Interviewer: The target is a Peptidase A2 domain-containing protein from Thermoprotei: MFSYVNVRGRYYPMIPVAIRGRYVTKLYALVDSGATVSLFHISVADDAGIDLRDAEREYLAGVGGYVLAYIKKEVEVEIEGLGKLKVPVAFTEYITSDLAILGRQGFFEQFEIVFREWRRELELRPRTNI

The starting minibinder is: MTKVERLRAYIAQIRKLKQEAPGDKVALEAVKKQMMDLMIEYHDEIKANGEDESAERLLFALVTEFMNIFNQ

In silico complex, binder last:
């Protein structure tokens, strides 16, 4: 169970995540059902030592239009209480450097996610296979 | 033709395809691939030439226009 994060007076469903490459970098990521794919600023890849030299590049829908991004199909993401998971992530320089989004592909598919807006809480439940 | 002129030509091409042959998935995907390759090529040219803000805004607008038409 995660409490929403207060950002300049507004509460957002953001969770702490660790991005694990050659190094570990920690940040808060918005859990966003409106995002098709997870999208982080390119500095997150740099900080975690994730090599983008051979990554496929693609234009993806962003805020107000399309942004060029580097696609990594399996990024190791660690979430407290849930362990490590592999998530496809797009890295771009064309968003604000403190914006990080966990999207539907490869992330939402692993969980049942409960948003309790009136309590400013969200819960990530491992998906039941039955 | 300049890269901008070529980008505009692909926008015209996808608009025509969507109007005249919207069910031709092979042709639509081929135009999208050609446009995607050119968009990335022009992005790299802009970066190499000192990140001209005017050129960046134009590329952003052209990419967005193409993708909006393609996704109609």
């Amino acid at each position: 169970m995660f409490s929403y994060v207060n950002v300049r007076g507004r509460y957002y469903p953001m969770i702490p995540v660790a991005i694990r490459g050659r190094y570990v970098t920690k940040l808060y990521a918005l859990v966003d059902s409106g995002a098709t794919v997870s999208l982080f600023h390119i500095s997150v890849a740099d900080d975690a030592g994730i090599d983008l030299r051979d990554a496929e590049r693609e234009y993806l829908a962003g805020v107000g239009g399309y942004v060029l991004a580097y696609i990594k199909k399996e990024v190791e993401v660690e979430i407290e209480g849930l362990g490590k998971l592999k998530v496809p992530v797009a890295f771009t320089e064309y968003i604000t450097s403190d914006l990080a989004i966990l999207g539907r592909q490869g992330f939402f598919e692993q969980f049942e996610i409960v948003f309790r807006e009136w309590r400013r809480e969200l819960e990530l439940r491992p998906r039941t296979n039955i | 033709m300049t890269k901008v002129e070529r980008l505009r030509a692909y926008i015209a091409q996808i608009r025509k395809l969507k109007q005249e042959a919207p069910g031709d998935k092979v042709a639509l995907e081929a135009v999208k691939k050609q446009m995607m390759d050119l968009m990335i090529e022009y992005h790299d040219e802009i970066k190499a030439n000192g990140e001209d803000e005017s050129a960046e805004r134009l590329l952003f607008a052209l990419v967005t226009e193409f993708m909006n038409i393609f996704n109609q």

Designer: Every structure and outcome here is computed by a predictive model, with nothing measured in a lab.

Interviewer: The first round is M36W, in the binder's second helix, where Met36 rests against target Tyr59. Is the swap predicted to strengthen or weaken binding?

Designer: It is predicted to weaken it, so the starting design remains the baseline. The variant cannot be placed reliably on the target. Tryptophan may be too bulky here.

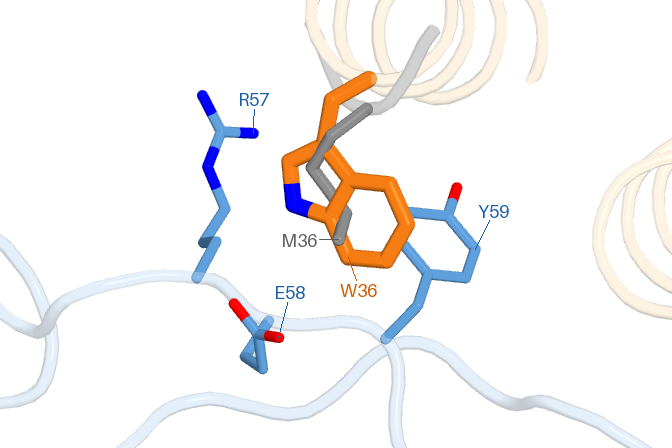
M36W near target Arg57, Glu58 and Tyr59, with the old side chain gray, the new one orange and target residues blue. Only one of the repeated predictions is pictured each time, with dashes for its possible hydrogen bonds; some don't hold up in repeat predictions, and the text doesn't count them.

Interviewer: Met39, on the same helix, also lies against target Tyr59. What does M39W do to the bound state?

Designer: The modelled complex is greatly destabilised, and the baseline stays. No dependable arrangement emerges, perhaps because the rigid indole has no room beside that tyrosine.

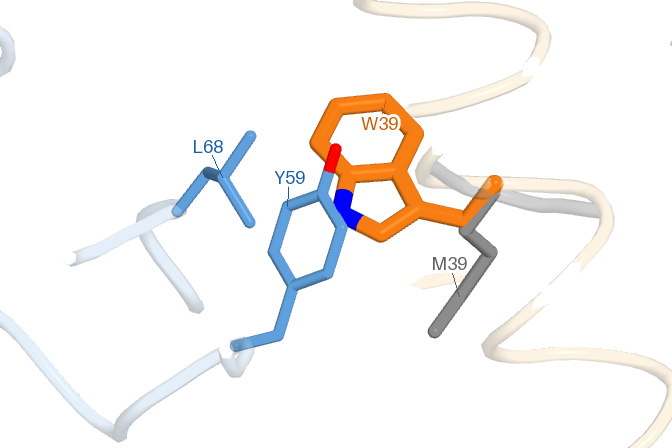
M39W, laid onto the earlier design's pose, with target Tyr59 and Leu68.

Interviewer: M39G removes that same side chain from target Tyr59. How does recognition change?

Designer: Predicted recognition improves, and this becomes the baseline. The backbone of Gly39 hydrogen-bonds to target Tyr59, suggesting that removing the side chain lets the tyrosine reach the helix itself. Binder Phe60 gains contact with target Val67, while binder Glu56 hydrogen-bonds to target Tyr94 and comes near the similarly charged target Glu93.

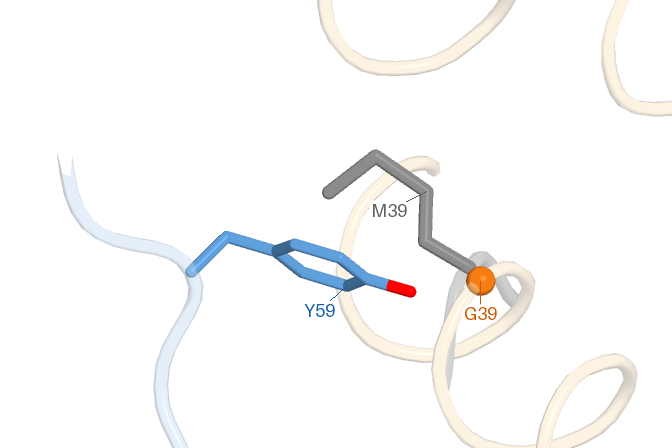
M39G with target Tyr59.

Interviewer: In the binder's third helix, Val63 touches target Tyr59. Should we expect tighter or weaker binding from V63F?

Designer: Weaker binding is predicted, so valine stays. Phe63 reaches target Tyr59 and Tyr66, but binder Asn71 loses its hydrogen bond to Tyr66, and binder Ile40 loses target Leu68. The larger ring may make its contacts at its neighbours' expense.

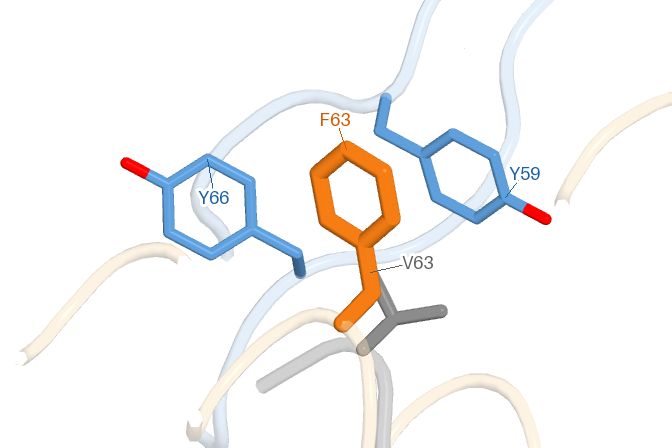
V63F with target Tyr59 and Tyr66.

Interviewer: Asp44, in the binder's second helix, forms a salt bridge with target Arg57. How does D44H affect the complex?

Designer: It is strongly destabilised in the prediction, and we keep aspartate. The variant's placement is uncertain, but histidine lacks the negative charge that pairs with arginine, which probably matters.

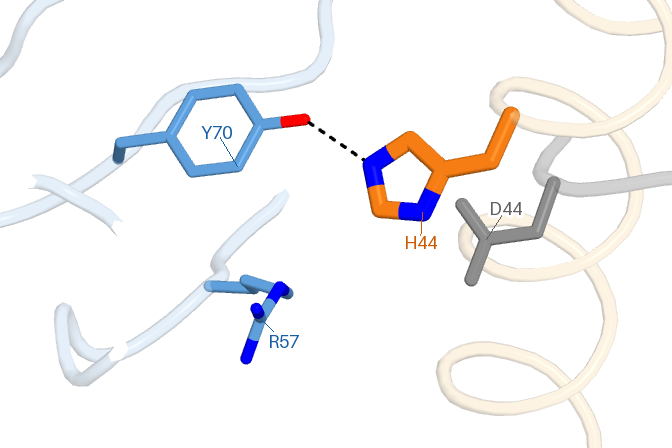
D44H with target Arg57 and Tyr70.

Interviewer: Binder Gly39 has its backbone hydrogen bond to target Tyr59. How does G39F alter recognition?

Designer: Predicted recognition becomes much worse, with no trustworthy binding geometry, so glycine stays. Methionine, tryptophan and phenylalanine all trail glycine, which suggests the target's tyrosine needs this space left open.

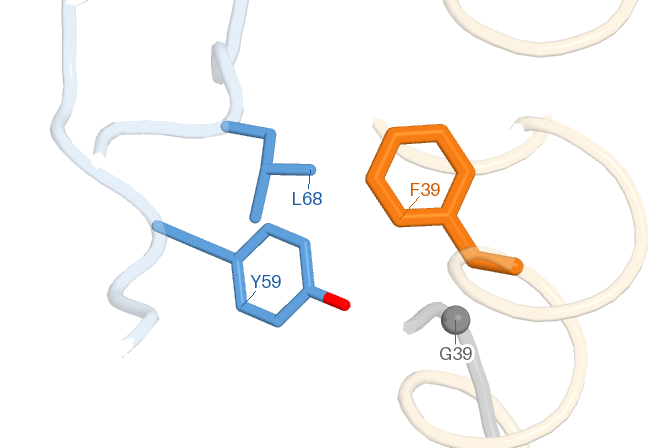
G39F with target Tyr59 and Leu68.

Interviewer: Ala55, in the binder's third helix, has no consistent contact with the target. Does A55K raise or lower predicted affinity?

Designer: It raises predicted affinity greatly and joins Gly39 in the baseline. Lys55 makes no lasting target contact either. Elsewhere, binder Lys47 gains a hydrogen bond to target Tyr94, binder Glu56 settles against that ring, and binder Val63 reaches target Tyr66. The effect may be indirect, through the helix's stability or position, but the contacts do not establish a cause.

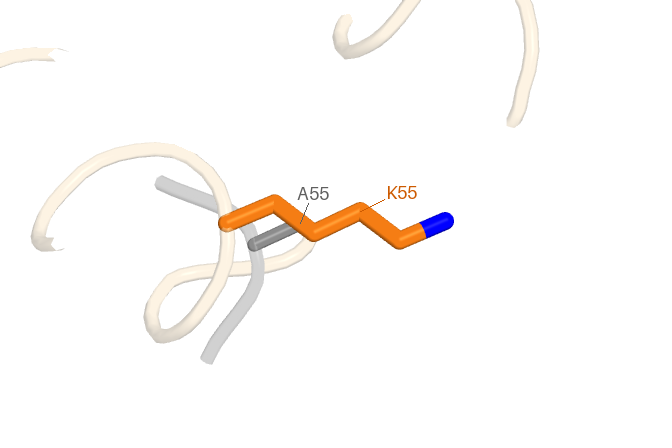
A55K, with no target residue close enough to be drawn.

Interviewer: Next door, binder Glu56 touches and hydrogen-bonds to target Tyr94, close to negative target Glu93. What is the impact of E56L on the bound state?

Designer: The modelled complex is stabilised, and Leu56 enters the baseline. It only grazes target Tyr94. Binder Ile40 regains target Leu68, while binder Lys47 loses its hydrogen bond to Tyr94. An uncharged side chain probably suits this spot, avoiding both repulsion and the cost of partly burying a charge.

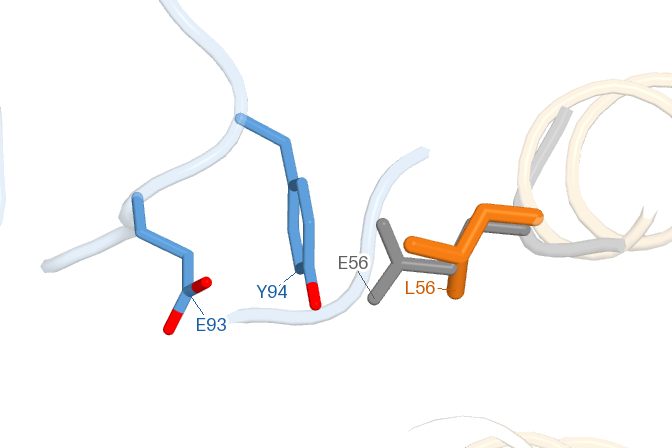
E56L with target Glu93 and Tyr94.

Interviewer: Lys47, in the binder's second helix, makes a salt bridge with target Glu93. What happens to recognition with K47M?

Designer: It is about the same in the prediction, so the baseline keeps lysine. Met47 just brushes target Glu93 and Tyr94, and binder Glu51 is no longer close to Glu93. Relief of that repulsion might offset the lost bridge, or the bridge may contribute little.

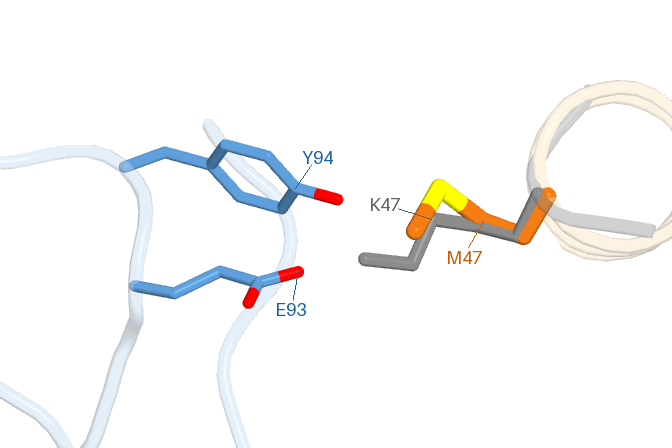
K47M with target Glu93 and Tyr94.

Interviewer: Phe60, in the binder's third helix, nestles against target Tyr59, Val67 and Tyr94. Is F60V expected to strengthen or weaken binding?

Designer: It is expected to weaken it, and phenylalanine stays. Val60 meets target Gly65 instead, and binder Val63 loses target Tyr66. Valine seems too short to span the hydrophobic surface that the ring covers.

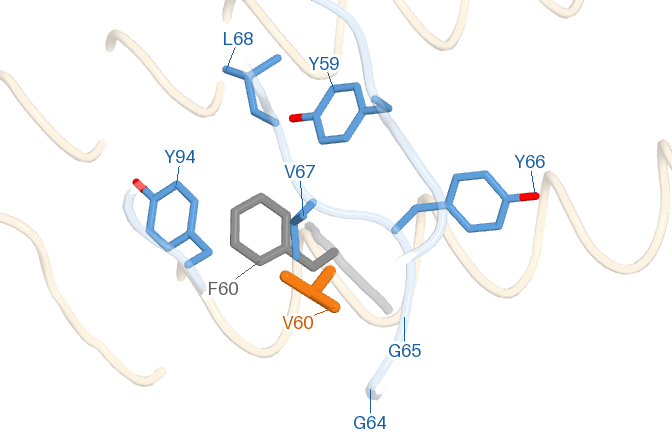
F60V with target Tyr59, Gly65, Tyr66, Val67 and Tyr94 among the residues drawn.

Interviewer: Back at binder Met36, which leans on target Tyr59, how would you characterise the effect of M36F on the complex?

Designer: Its computed stability is essentially unaltered, so methionine stays. Phe36 keeps target Tyr59 and adds target Glu58, while binder Thr64 loses its packing against target Tyr66. That looks like an even trade.

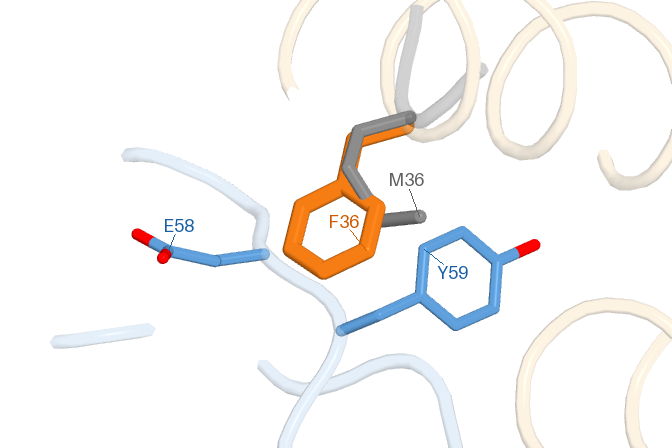
M36F with target Glu58 and Tyr59.

Interviewer: Glu51 sits in a binder loop, near the like charge of target Glu93. How does E51G change recognition?

Designer: Predicted recognition is about unchanged, and the baseline holds. Gly51 has no persistent target contact. The repulsion it removes is probably mild, since a loop side chain can often move away or be screened by water.

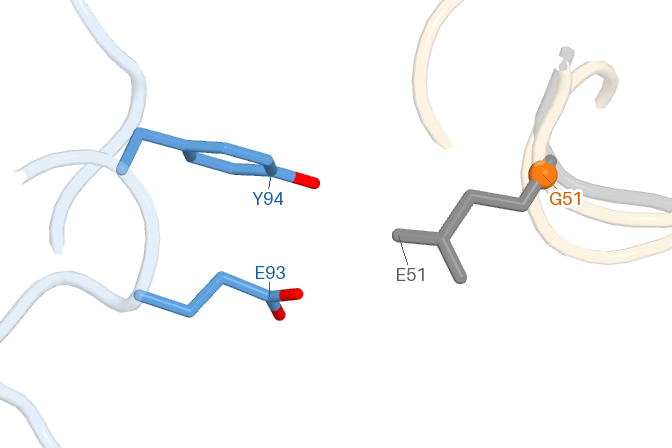
E51G with target Glu93 and Tyr94.

Interviewer: D44W replaces the binder aspartate paired with target Arg57. Is binding predicted to be stronger or weaker?

Designer: It is predicted to be far weaker, so Asp44 stays. Trp44 finds no stable partner on the target, and binder Ile40 loses target Leu68. Together with the histidine result, this points to the salt bridge as an important anchor.

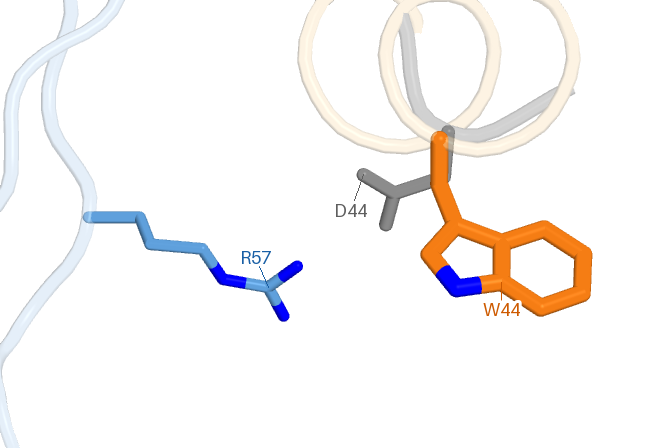
D44W with target Arg57.

Interviewer: Ile40, in the binder's second helix, lies across target Arg57, Tyr59 and Leu68. What does I40V do to the bound state?

Designer: The modelled complex is about as stable as before, and we keep isoleucine. Val40 retains only target Tyr59, so a compact hydrophobic group against that ring may be enough.

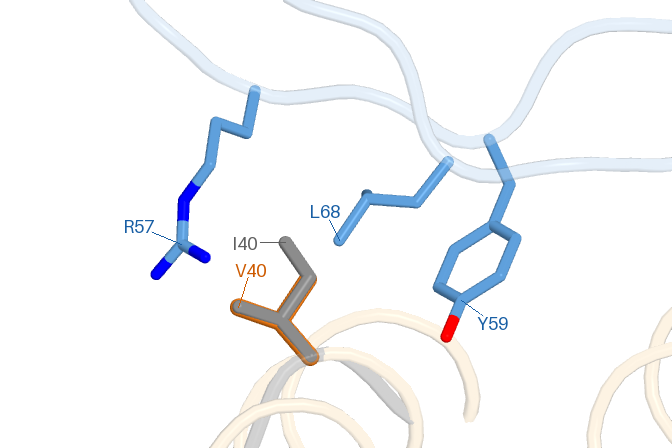
I40V with target Arg57, Tyr59 and Leu68.

Interviewer: Binder Met36 still touches target Tyr59. How does M36W affect recognition on the present baseline?

Designer: Predicted recognition worsens, and methionine stays. Trp36 contacts target Tyr59 and hydrogen-bonds to target Glu58, so the contacts do not explain the drop. Since phenylalanine is tolerated, tryptophan may exceed a size limit.

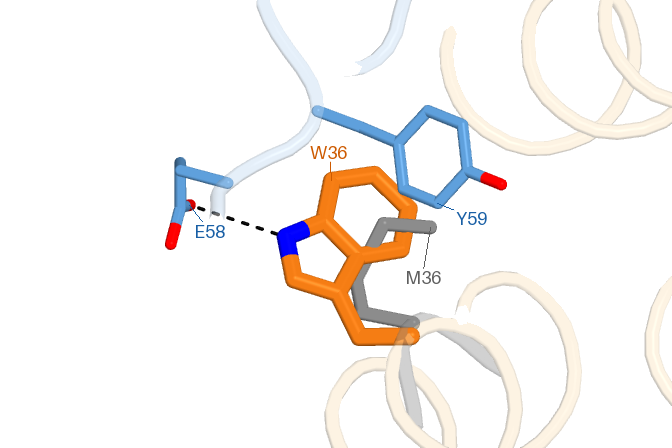
M36W with target Glu58 and Tyr59.

Interviewer: And I40Y, replacing the binder isoleucine against target Arg57, Tyr59 and Leu68? Does predicted binding strengthen or weaken?

Designer: Predicted binding weakens sharply, leaving the baseline as it is. Tyr40 keeps those partners, adds target Glu58 and hydrogen-bonds to the backbone of target Arg57. Those contacts give no reason for the loss. With isoleucine and valine both acceptable, I suspect a large, partly polar ring fits only with strain.

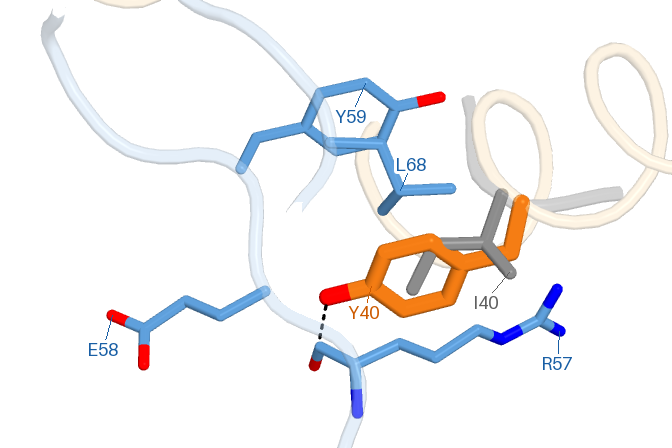
I40Y with target Arg57, Glu58, Tyr59 and Leu68.

Interviewer: Binder Leu56 makes only glancing contact with target Tyr94. How does L56K affect the complex?

Designer: The modelled complex is heavily destabilised, so leucine stays. Lys56 forms a salt bridge with target Glu93 and lies against target Tyr94. However, binder Phe60 leaves target Tyr59 for target Gly64, Gly65 and Tyr66. Binder Gly39 loses its hydrogen bond to Tyr59, and binder Ile40 loses target Arg57. The new charge pair may pull the binder out of its fit around Tyr59.

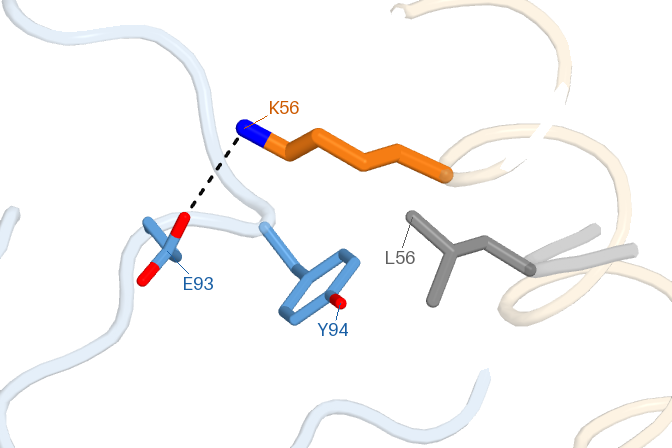
L56K with target Glu93 and Tyr94.

Interviewer: Which design ranks best overall?

Designer: The one carrying M39G, A55K and E56L. It ranks far above the start, and its interface is predicted with confidence: MTKVERLRAYIAQIRKLKQEAPGDKVALEAVKKQMMDLGIEYHDEIKANGEDESKLRLLFALVTEFMNIFNQ

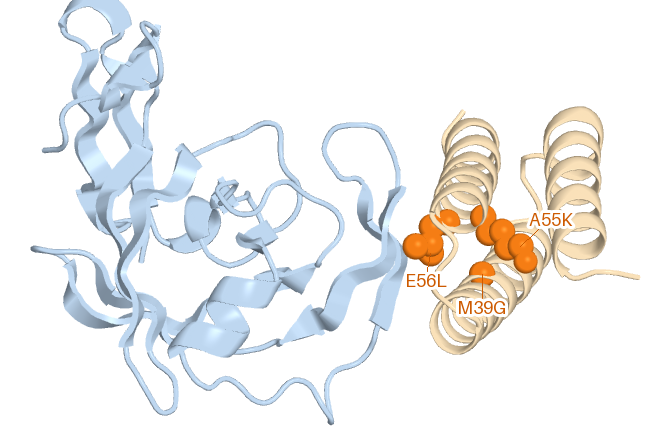
The whole final complex, with the target pale blue, the binder pale orange and the side chains that differ from the start as orange spheres.

Interviewer: What does this target want from a binder?

Designer: The predictions favor a close fit around Tyr59, on one of the target's strands. That means glycine at binder position 39, leaving the backbone accessible, a compact hydrophobic residue such as isoleucine or valine at 40, and methionine or phenylalanine at 36. From the third helix, they favor phenylalanine over valine at 60, but valine over phenylalanine at 63.

They also favor keeping binder Asp44 paired with target Arg57, whereas the charges at binder positions 47 and 51 can each be removed with little effect. At 56, uncharged leucine does better than glutamate or lysine. Lysine is strongly favored over alanine at 55, apparently indirectly. Binder His43 meets target Leu68 and Tyr94, and binder Thr64, Met67 and Asn71 engage target Tyr66, though no swap tests them.

The predictions argue against aromatic bulk at binder positions 39, 40 and 63, tryptophan at 36, and losing the acid at 44. An added hydrogen bond or salt bridge is not enough reason to keep a swap, especially if it disturbs the fit around target Tyr59.